Q: The target is an HTH arsR-type domain-containing protein from a Thermoprotei archaeon.

Target sequence: MPEKILSVTEALRNPRRRLIVSYLIERLEVPFSKLARELNMSAGTLYNHLAILLRVGLINMYRKRGRVFVRINEELLINKRVNKCVSSV

Starting nanobody, numbered sequentially: QVQLQESGGGTVQPGGSLKLSCSAAPEISSSIGAFGWFRQAPGQEREFVAGIVWNIDITYYADSVKGRFTISRDNAMNAVYLQMNSVKAEDTAVYYCAASKGVLPPSRERSYDYWGQGTQVTVSS

This is the structural model for those sequences.
């Protein structure tokens, strides 16, 4: 792999991941299948991007009634203490 | 005390440019997740213009201003800007800065917890 994604900043350099995050901020929670359809991504492509976003903590994924849902992690986006370089959090 | 303060309003010719600024008081600046600009022309409902999610620098624009207006931020100054280019007569309005403690839908007026007093922009020849 040409790049390891270790941070939120690195994850959001990719335009498709920025599009996913911006869509989720407007809708907060969406089924995986709807997200793929609305953003015109294959399920495999979407899953690979979501795995990166999940790893850096920008989203959560879970199952409800047998369906996979994707939700923005609002706490990470607004918590200024998480974004400060204090004690190398 | 004033929690959000707009500046930069005034009169501009059609096709011209104007830059609006908004600063947050220190008491609230650490709790803000998003900023937005709204505008209200006489006899019209207040409408969304542009918004920015602070921590990740994701921006949103109303279709009517996309490509002409740019929202940006200055993290050091706790300020947000609206660069207005190629202005039109229909851009004449009072422009309001707004701020939210959350990152709820930035295009929604109800998402915003703090509001400035507004600054007048007049586009006239």
């Amino acid at each position: 792999m040409p790049e390891k994604i270790l941070s939120v900043t690195e994850a959001l350099r990719n335009p498709r991941r920025r599009l996913i995050v911006s869509y989720l901020i407007e809708r907060l929670e969406v089924p995986f299948s709807k997200l793929a359809r609305e953003l015109n991504m294959s399920a495999g492509t979407l899953y690979n991007h979501l795995a990166i976003l999940l790893r850096v903590g920008l989203i959560n994924m879970y199952r409800k009634r047998g369906r996979v849902f994707v939700r923005i992690n609002e706490e990470l986006l607004i918590n200024k203490r998480v974004n400060k370089c204090v004690s190398s959090v | 005390q004033v929690q959000l303060q707009e500046s930069g309003g005034g009169t501009v010719q059609p096709g011209g440019s104007l830059k609006l600024s908004c600063s947050a008081a220190p008491e609230i600046s650490s709790s803000i997740g998003a900023f937005g600009w709204f505008r209200q022309a006489p006899g019209q409902e207040r409408e969304f213009v542009a918004g920015i999610v602070w921590n990740i620098d994701i921006t949103y624009y109303a279709d009517s201003v996309k490509g002409r207006f740019t929202i940006s931020r200055d993290n050091a100054m706790n300020a947000v800007y609206l660069q207005m280019n190629s202005v039109k007569a229909e851009d004449t309005a009072v422009y309001y800065c707004a701020a939210s403690k959350g990152v709820l839908p930035p295009s929604r007026e109800r998402s915003y917890d703090y509001w400035g007093q507004g600054t007048q922009v007049t586009v006239s020849s």

A: All structures and binding outcomes here are computational estimates, and none has been measured.

Q: What does Tyr60Trp do to the starting design?

A: It underperforms in silico. Tyr60, in CDR2, hydrogen-bonds to the backbone of target Ser22 and rests against that residue and Glu26. Tryptophan yields no reliable pose, perhaps because its double ring fits poorly against this helix. The starting design remains the current lead.

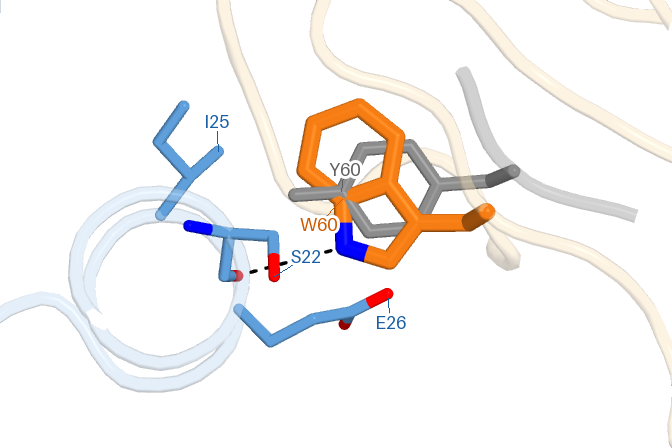
Tyr60Trp beside target Ser22, Ile25 and Glu26, with the old side chain gray, the new one orange and target residues blue. In every panel, a dashed line is a polar contact in that particular model; the text follows the consensus of the predictions, so the two can differ.

Q: How about Pro105His in CDR3?

A: This is predicted to be helpful and becomes the current lead. Proline only grazes target Ile25 and Glu26, whereas histidine forms a backbone-to-backbone hydrogen bond with Ile25 and bonds to the Glu26 backbone. The binder's Leu104 also settles against target Ile25, Leu28 and Glu74. Replacing proline frees a backbone NH, which may help the loop dock.

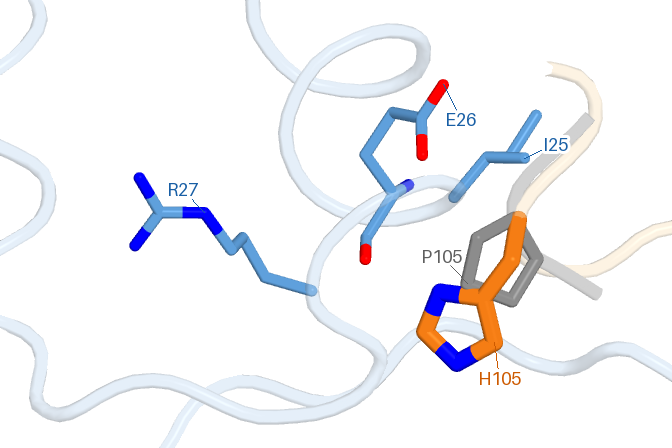
Pro105His with target Ile25, Glu26 and Arg27.

Q: And Gly33Asn in CDR1?

A: It underperforms badly in silico and is dropped. Glycine lies just within reach of target Ile78, and asparagine leaves no dependable pose. Crowding in this setting is one possible cause.

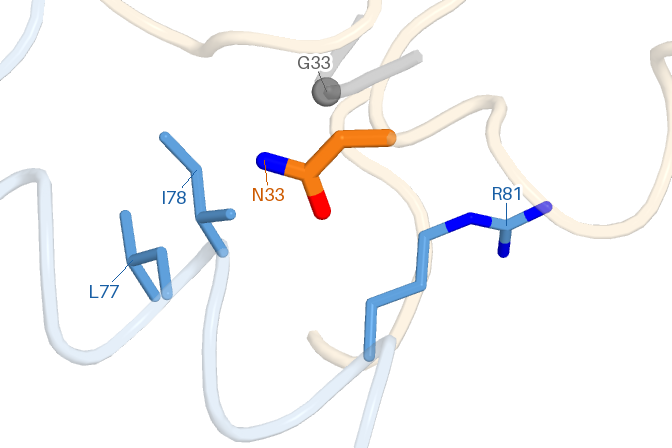
Gly33Asn with target Leu77, Ile78 and Arg81.

Q: What follows from Arg108Lys?

A: It is predicted to be harmless, with no gain, so the current lead stands. Neither side chain holds a lasting target contact at this CDR3 position, and the positive charge is preserved.

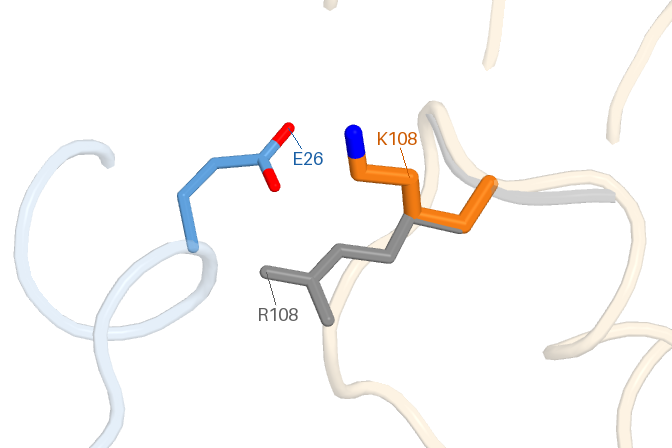
Arg108Lys with target Glu26.

Q: How does Ser30Glu + Tyr60Ile + Pro106Asn fare?

A: The design underperforms the current lead in silico. In CDR1, position 30 loses its faint touch on target Lys80 and Arg81. Isoleucine at 60 still meets target Glu26 but lacks tyrosine's hydrogen bonds to Ser22. In CDR3, Asn106 trades proline's packing on target Ile25 and Glu26 for a backbone hydrogen bond to Glu26. Either loss could matter, but the mutations cannot be judged separately.

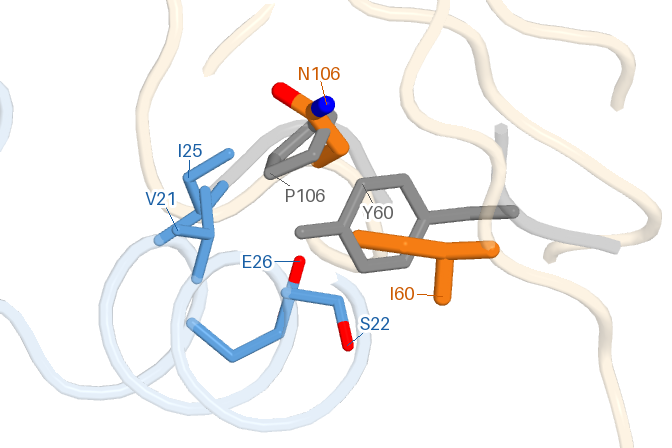
Tyr60Ile and Pro106Asn with target Val21, Ser22, Ile25 and Glu26.

Q: What about Ser29Ala + Lys101Thr + Pro106Arg?

A: The combination is predicted to be harmful and is set aside. Position 29 in CDR1 stays clear of the target, and 101 in CDR3 only brushes target Ile78 either way. Arg106 gives up proline's packing for a backbone hydrogen bond to target Glu26, while the binder's Val53 leaves Ile25 and its Ser107 loses a bond to Glu26. Proline's removal is a plausible, unisolated cause.

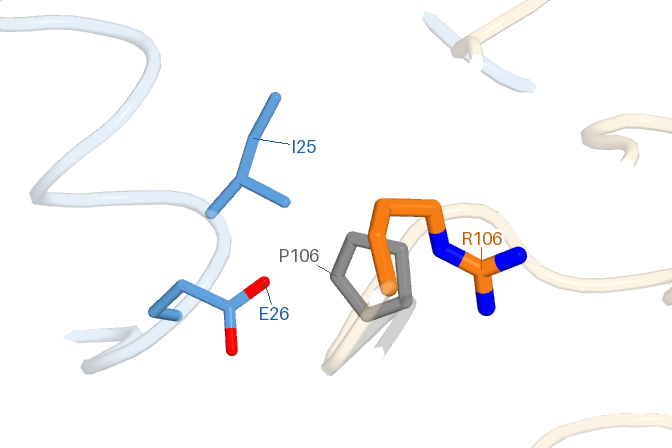
Pro106Arg with target Ile25 and Glu26.

Q: What happens with Val103Tyr in CDR3?

A: It underperforms by a wide margin in silico. Valine nestles against target Glu74, Leu77 and Ile78, while tyrosine gives no trustworthy pose, suggesting that this spot favors a compact side chain. The current lead keeps valine.

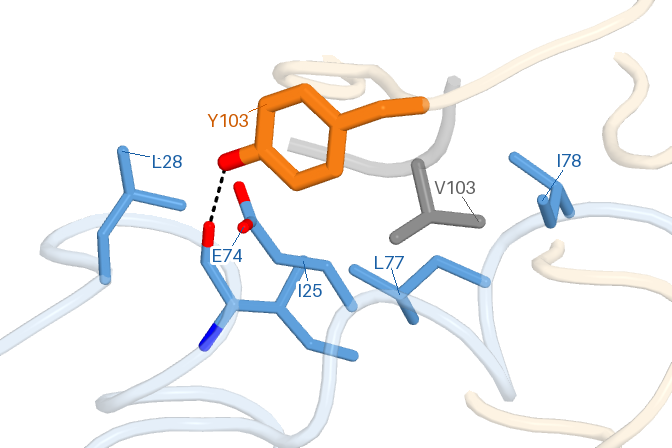
Val103Tyr with target Glu74, Leu77 and Ile78.

Q: And Ser30Gln + Phe35Tyr + Asn55Glu?

A: Together they are predicted to be harmless but no better, and are not kept. In CDR1, Gln30 merely skims target Arg81, and position 35 has no stable contact before or after. In CDR2, Glu55 retains asparagine's packing on target Leu77 but loses its hydrogen bonds to the Leu77 and Asn79 backbone. Those bonds seem dispensable here, unless the other mutations compensate.

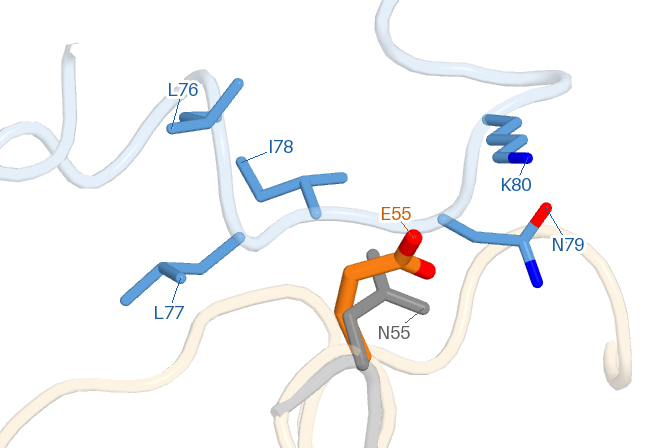
Asn55Glu with target Leu77, Ile78 and Asn79.

Q: How does Val103Trp compare?

A: It underperforms the current lead in silico and is discarded. Tryptophan keeps valine's contact with target Leu77 but not those with Glu74 or Ile78. The binder's Ile58 gains some packing, yet its His105 loses the backbone bond to target Ile25, so the bulky ring may displace CDR3.

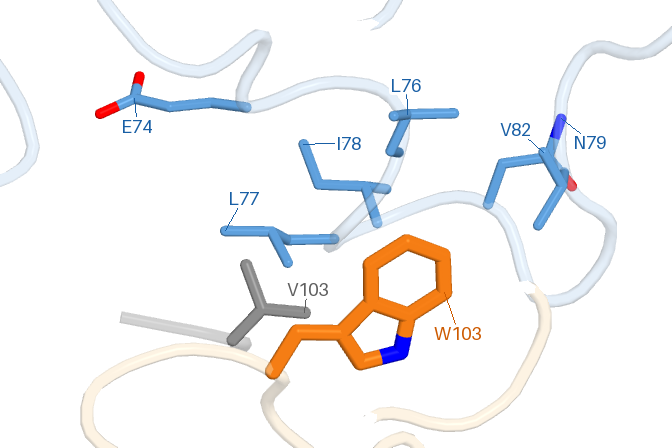
Val103Trp with target Glu74, Leu77 and Ile78.

Q: What is the outcome of Tyr60Arg?

A: It outperforms in silico, giving a new current lead. Arginine preserves tyrosine's contacts with target Ser22 and Glu26, reaches Ile25 and adds a salt bridge to Glu26. A flexible, positive side chain plausibly suits that acidic neighbor. CDR2 also rearranges: Ile58 gains target Leu12 and Arg18, and Thr59 bonds to Ser22, while the binder's Val53, Asn55 and Asp57 each lose a contact.

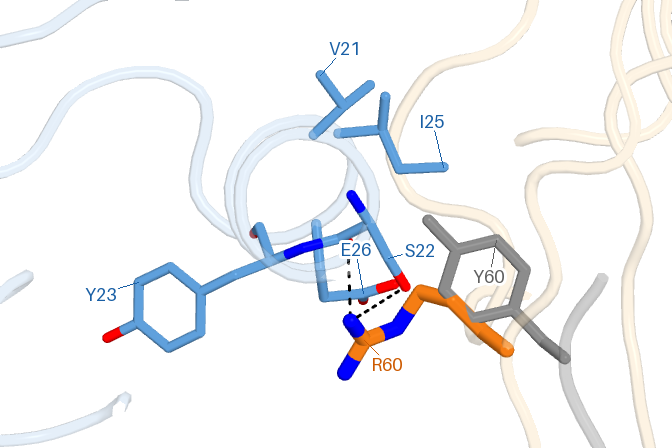
Tyr60Arg with target Ser22, Ile25 and Glu26.

Q: And Val103Met?

A: It is predicted to be very harmful, so valine stays. Methionine still meets target Leu77 and Ile78 but loses Glu74, and the binder's Arg60 loses its bond to the Ser22 backbone. Hydrophobicity alone seems insufficient, and valine's short, branched shape may be what fits.

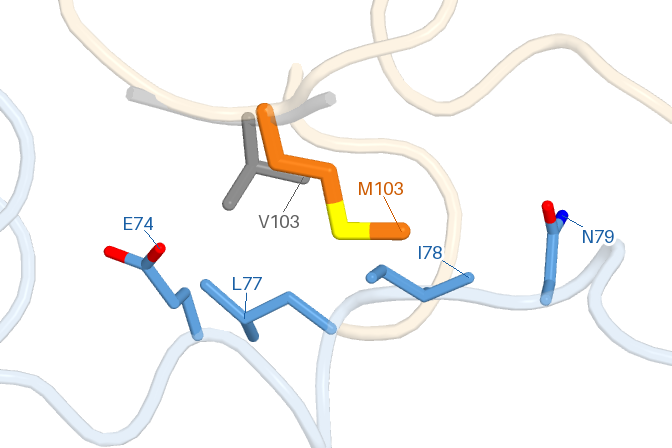
Val103Met with target Glu74, Leu77 and Ile78.

Q: What does Ser107Glu do in CDR3?

A: The design underperforms severely in silico and is dropped. Serine hydrogen-bonds to target Glu26 through both backbone and side chain. Glutamate loses those bonds and brings a second negative charge close, probably causing repulsion. The binder's Pro106 also comes off Glu26.

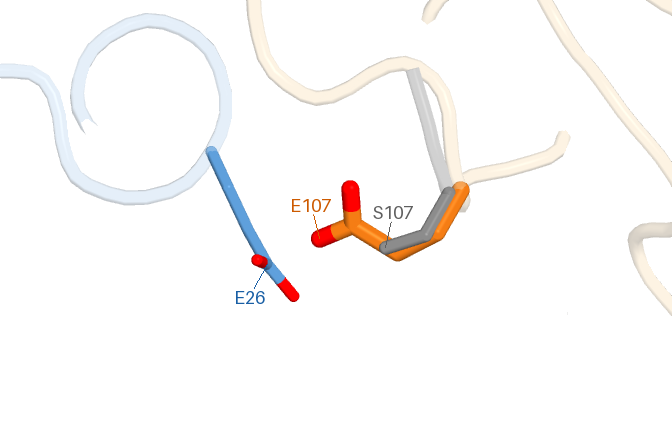
Ser107Glu with target Glu26.

Q: How about His105Phe?

A: This is predicted to be helpful and is carried into the current lead. Phenylalanine keeps the backbone bond with target Ile25 and the contact with Leu28, and lies against Glu26 where histidine bonded to its backbone. The binder's Leu104 leaves Leu28, and its Asn55 picks up target Val82. A nonpolar ring may suit the surface around Leu28 better.

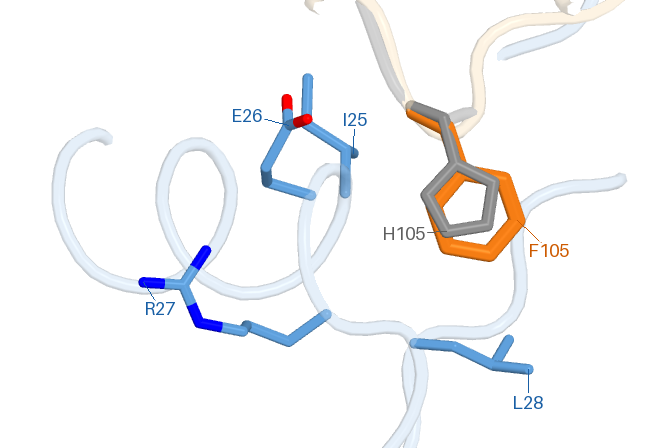
His105Phe with target Ile25, Glu26 and Leu28.

Q: What about Arg60Tyr + Phe105Pro + Pro106Val?

A: This design heavily underperforms in silico and is not kept. Tyr60 retains arginine's packing but loses the salt bridge to target Glu26. Pro105, lacking a backbone NH, forfeits the bond with target Ile25, along with the Leu28 contact. Val106 swaps proline's packing for a backbone bond to Glu26. The CDR3 losses fit earlier results, though no single mutation can be blamed.

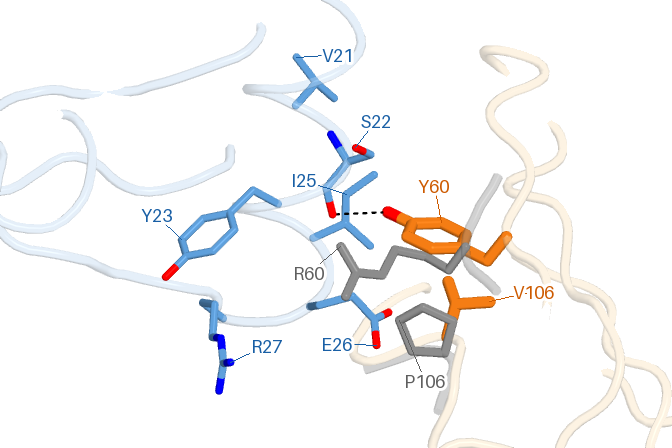
Arg60Tyr and Pro106Val with target Ser22, Ile25, Glu26 and Arg27.

Q: And Gly33Asn + Asn55Ser + Arg60Tyr?

A: It outperforms in silico, and all three mutations enter the current lead. Asn33 rests on target Ile78, where glycine had no stable contact. Ser55 exchanges asparagine's contact with target Val82 for a hydrogen bond to the Leu77 backbone. Tyr60 gives up the Glu26 salt bridge but also removes a positive charge near target Arg27. The binder's Val53 and Leu104 regain target Ile25 and Leu28, respectively.

Gly33Asn alone was predicted to be very harmful earlier, so context evidently matters. The smaller Ser55 might make room for it, but no variant isolates that effect.

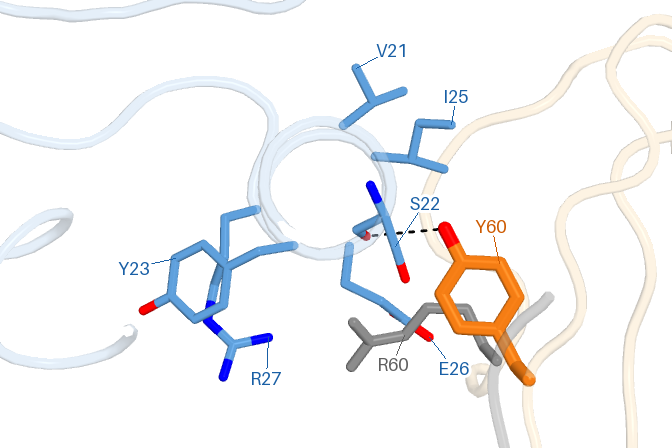
Arg60Tyr with target Ser22, Ile25, Glu26 and Arg27.

Q: How does Phe35Tyr + Lys101Arg + Ser107Arg turn out?

A: The set is predicted to be harmless, and the current lead is unchanged. Position 35 still makes no lasting contact, and Arg101 only just reaches target Ile78. Arg107 replaces serine's hydrogen bonds to target Glu26 with packing and a salt bridge, while the binder's Leu104 slips off Leu28. These changes may roughly cancel.

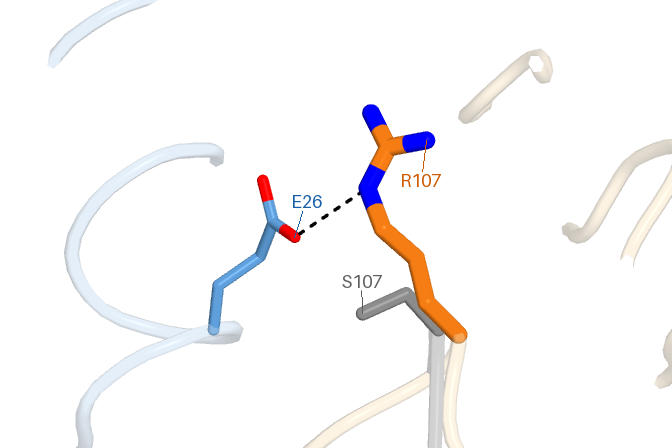
Ser107Arg with target Glu26.

Q: What does Ser55Asp do?

A: It is predicted to be strongly harmful and is dropped. Serine hydrogen-bonds to the backbone of target Leu77, and aspartate leaves no credible pose. A carboxylate cannot donate a hydrogen bond to a backbone carbonyl, but Glu55 was tolerated in an earlier combination. Charge alone is therefore an incomplete explanation, and side-chain length or the surrounding mutations may matter.

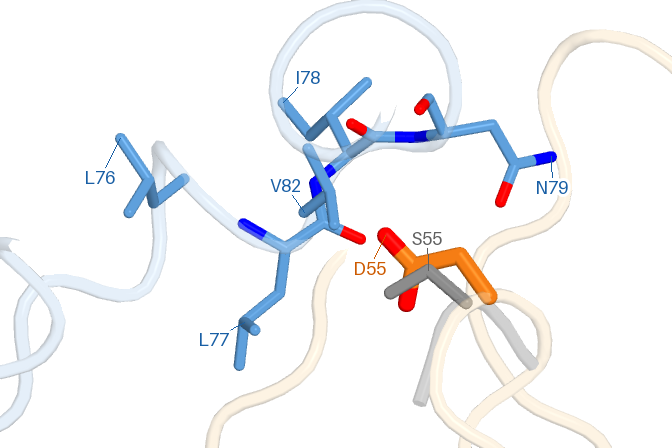
Ser55Asp laid onto the earlier design's pose, with target Leu77, Ile78 and Asn79.

Q: Which design is best overall?

A: The one differing from the start by Gly33Asn + Asn55Ser + Pro105Phe. It far outperforms the starting design in silico, and its interface is predicted with confidence.

Final sequence: QVQLQESGGGTVQPGGSLKLSCSAAPEISSSINAFGWFRQAPGQEREFVAGIVWSIDITYYADSVKGRFTISRDNAMNAVYLQMNSVKAEDTAVYYCAASKGVLFPSRERSYDYWGQGTQVTVSS

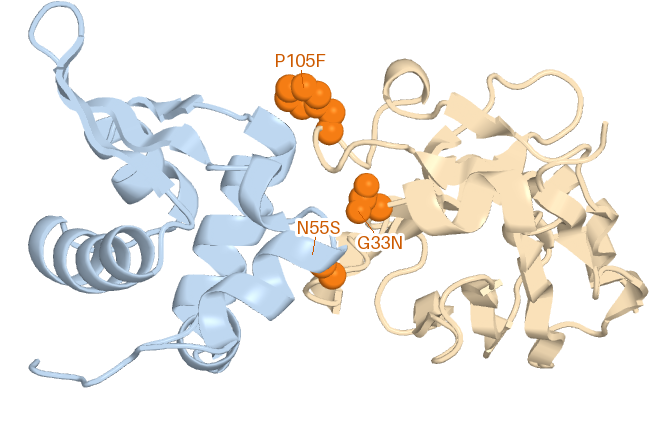
The whole final complex, with the target pale blue, the binder pale orange and side chains that differ from the start as orange spheres.

Q: What does this target want from a binder?

A: The predictions favor nonpolar packing secured by hydrogen bonds, particularly around target Ile25, Glu26 and Leu77. In CDR3, they favor compact Val103 against target Glu74 and Leu77, Leu104 across Ile25, Leu28 and Glu74, and an aromatic residue at 105, best of all phenylalanine, with its backbone bonded to Ile25. Pro106 and Ser107 engage target Glu26.

In CDR2, Val53, Ile56 and Ile58 cover target Ile25, Leu12, Leu77, Val21 and Ser22, and the Asp57 backbone bonds to target Arg18, though none of these binder positions was varied. Position 60 suits tyrosine or arginine, both able to bond to target Ser22. Small, polar Ser55 and CDR1's Asn33 are favored in combination with Tyr60, meeting target Leu77 and Ile78.

The predictions disfavor larger side chains at binder position 103, tryptophan at 60, proline at 105, glutamate at 107, aspartate at 55 and Asn33 introduced alone. Every design replacing Pro106 also underperforms in silico, although always alongside other mutations.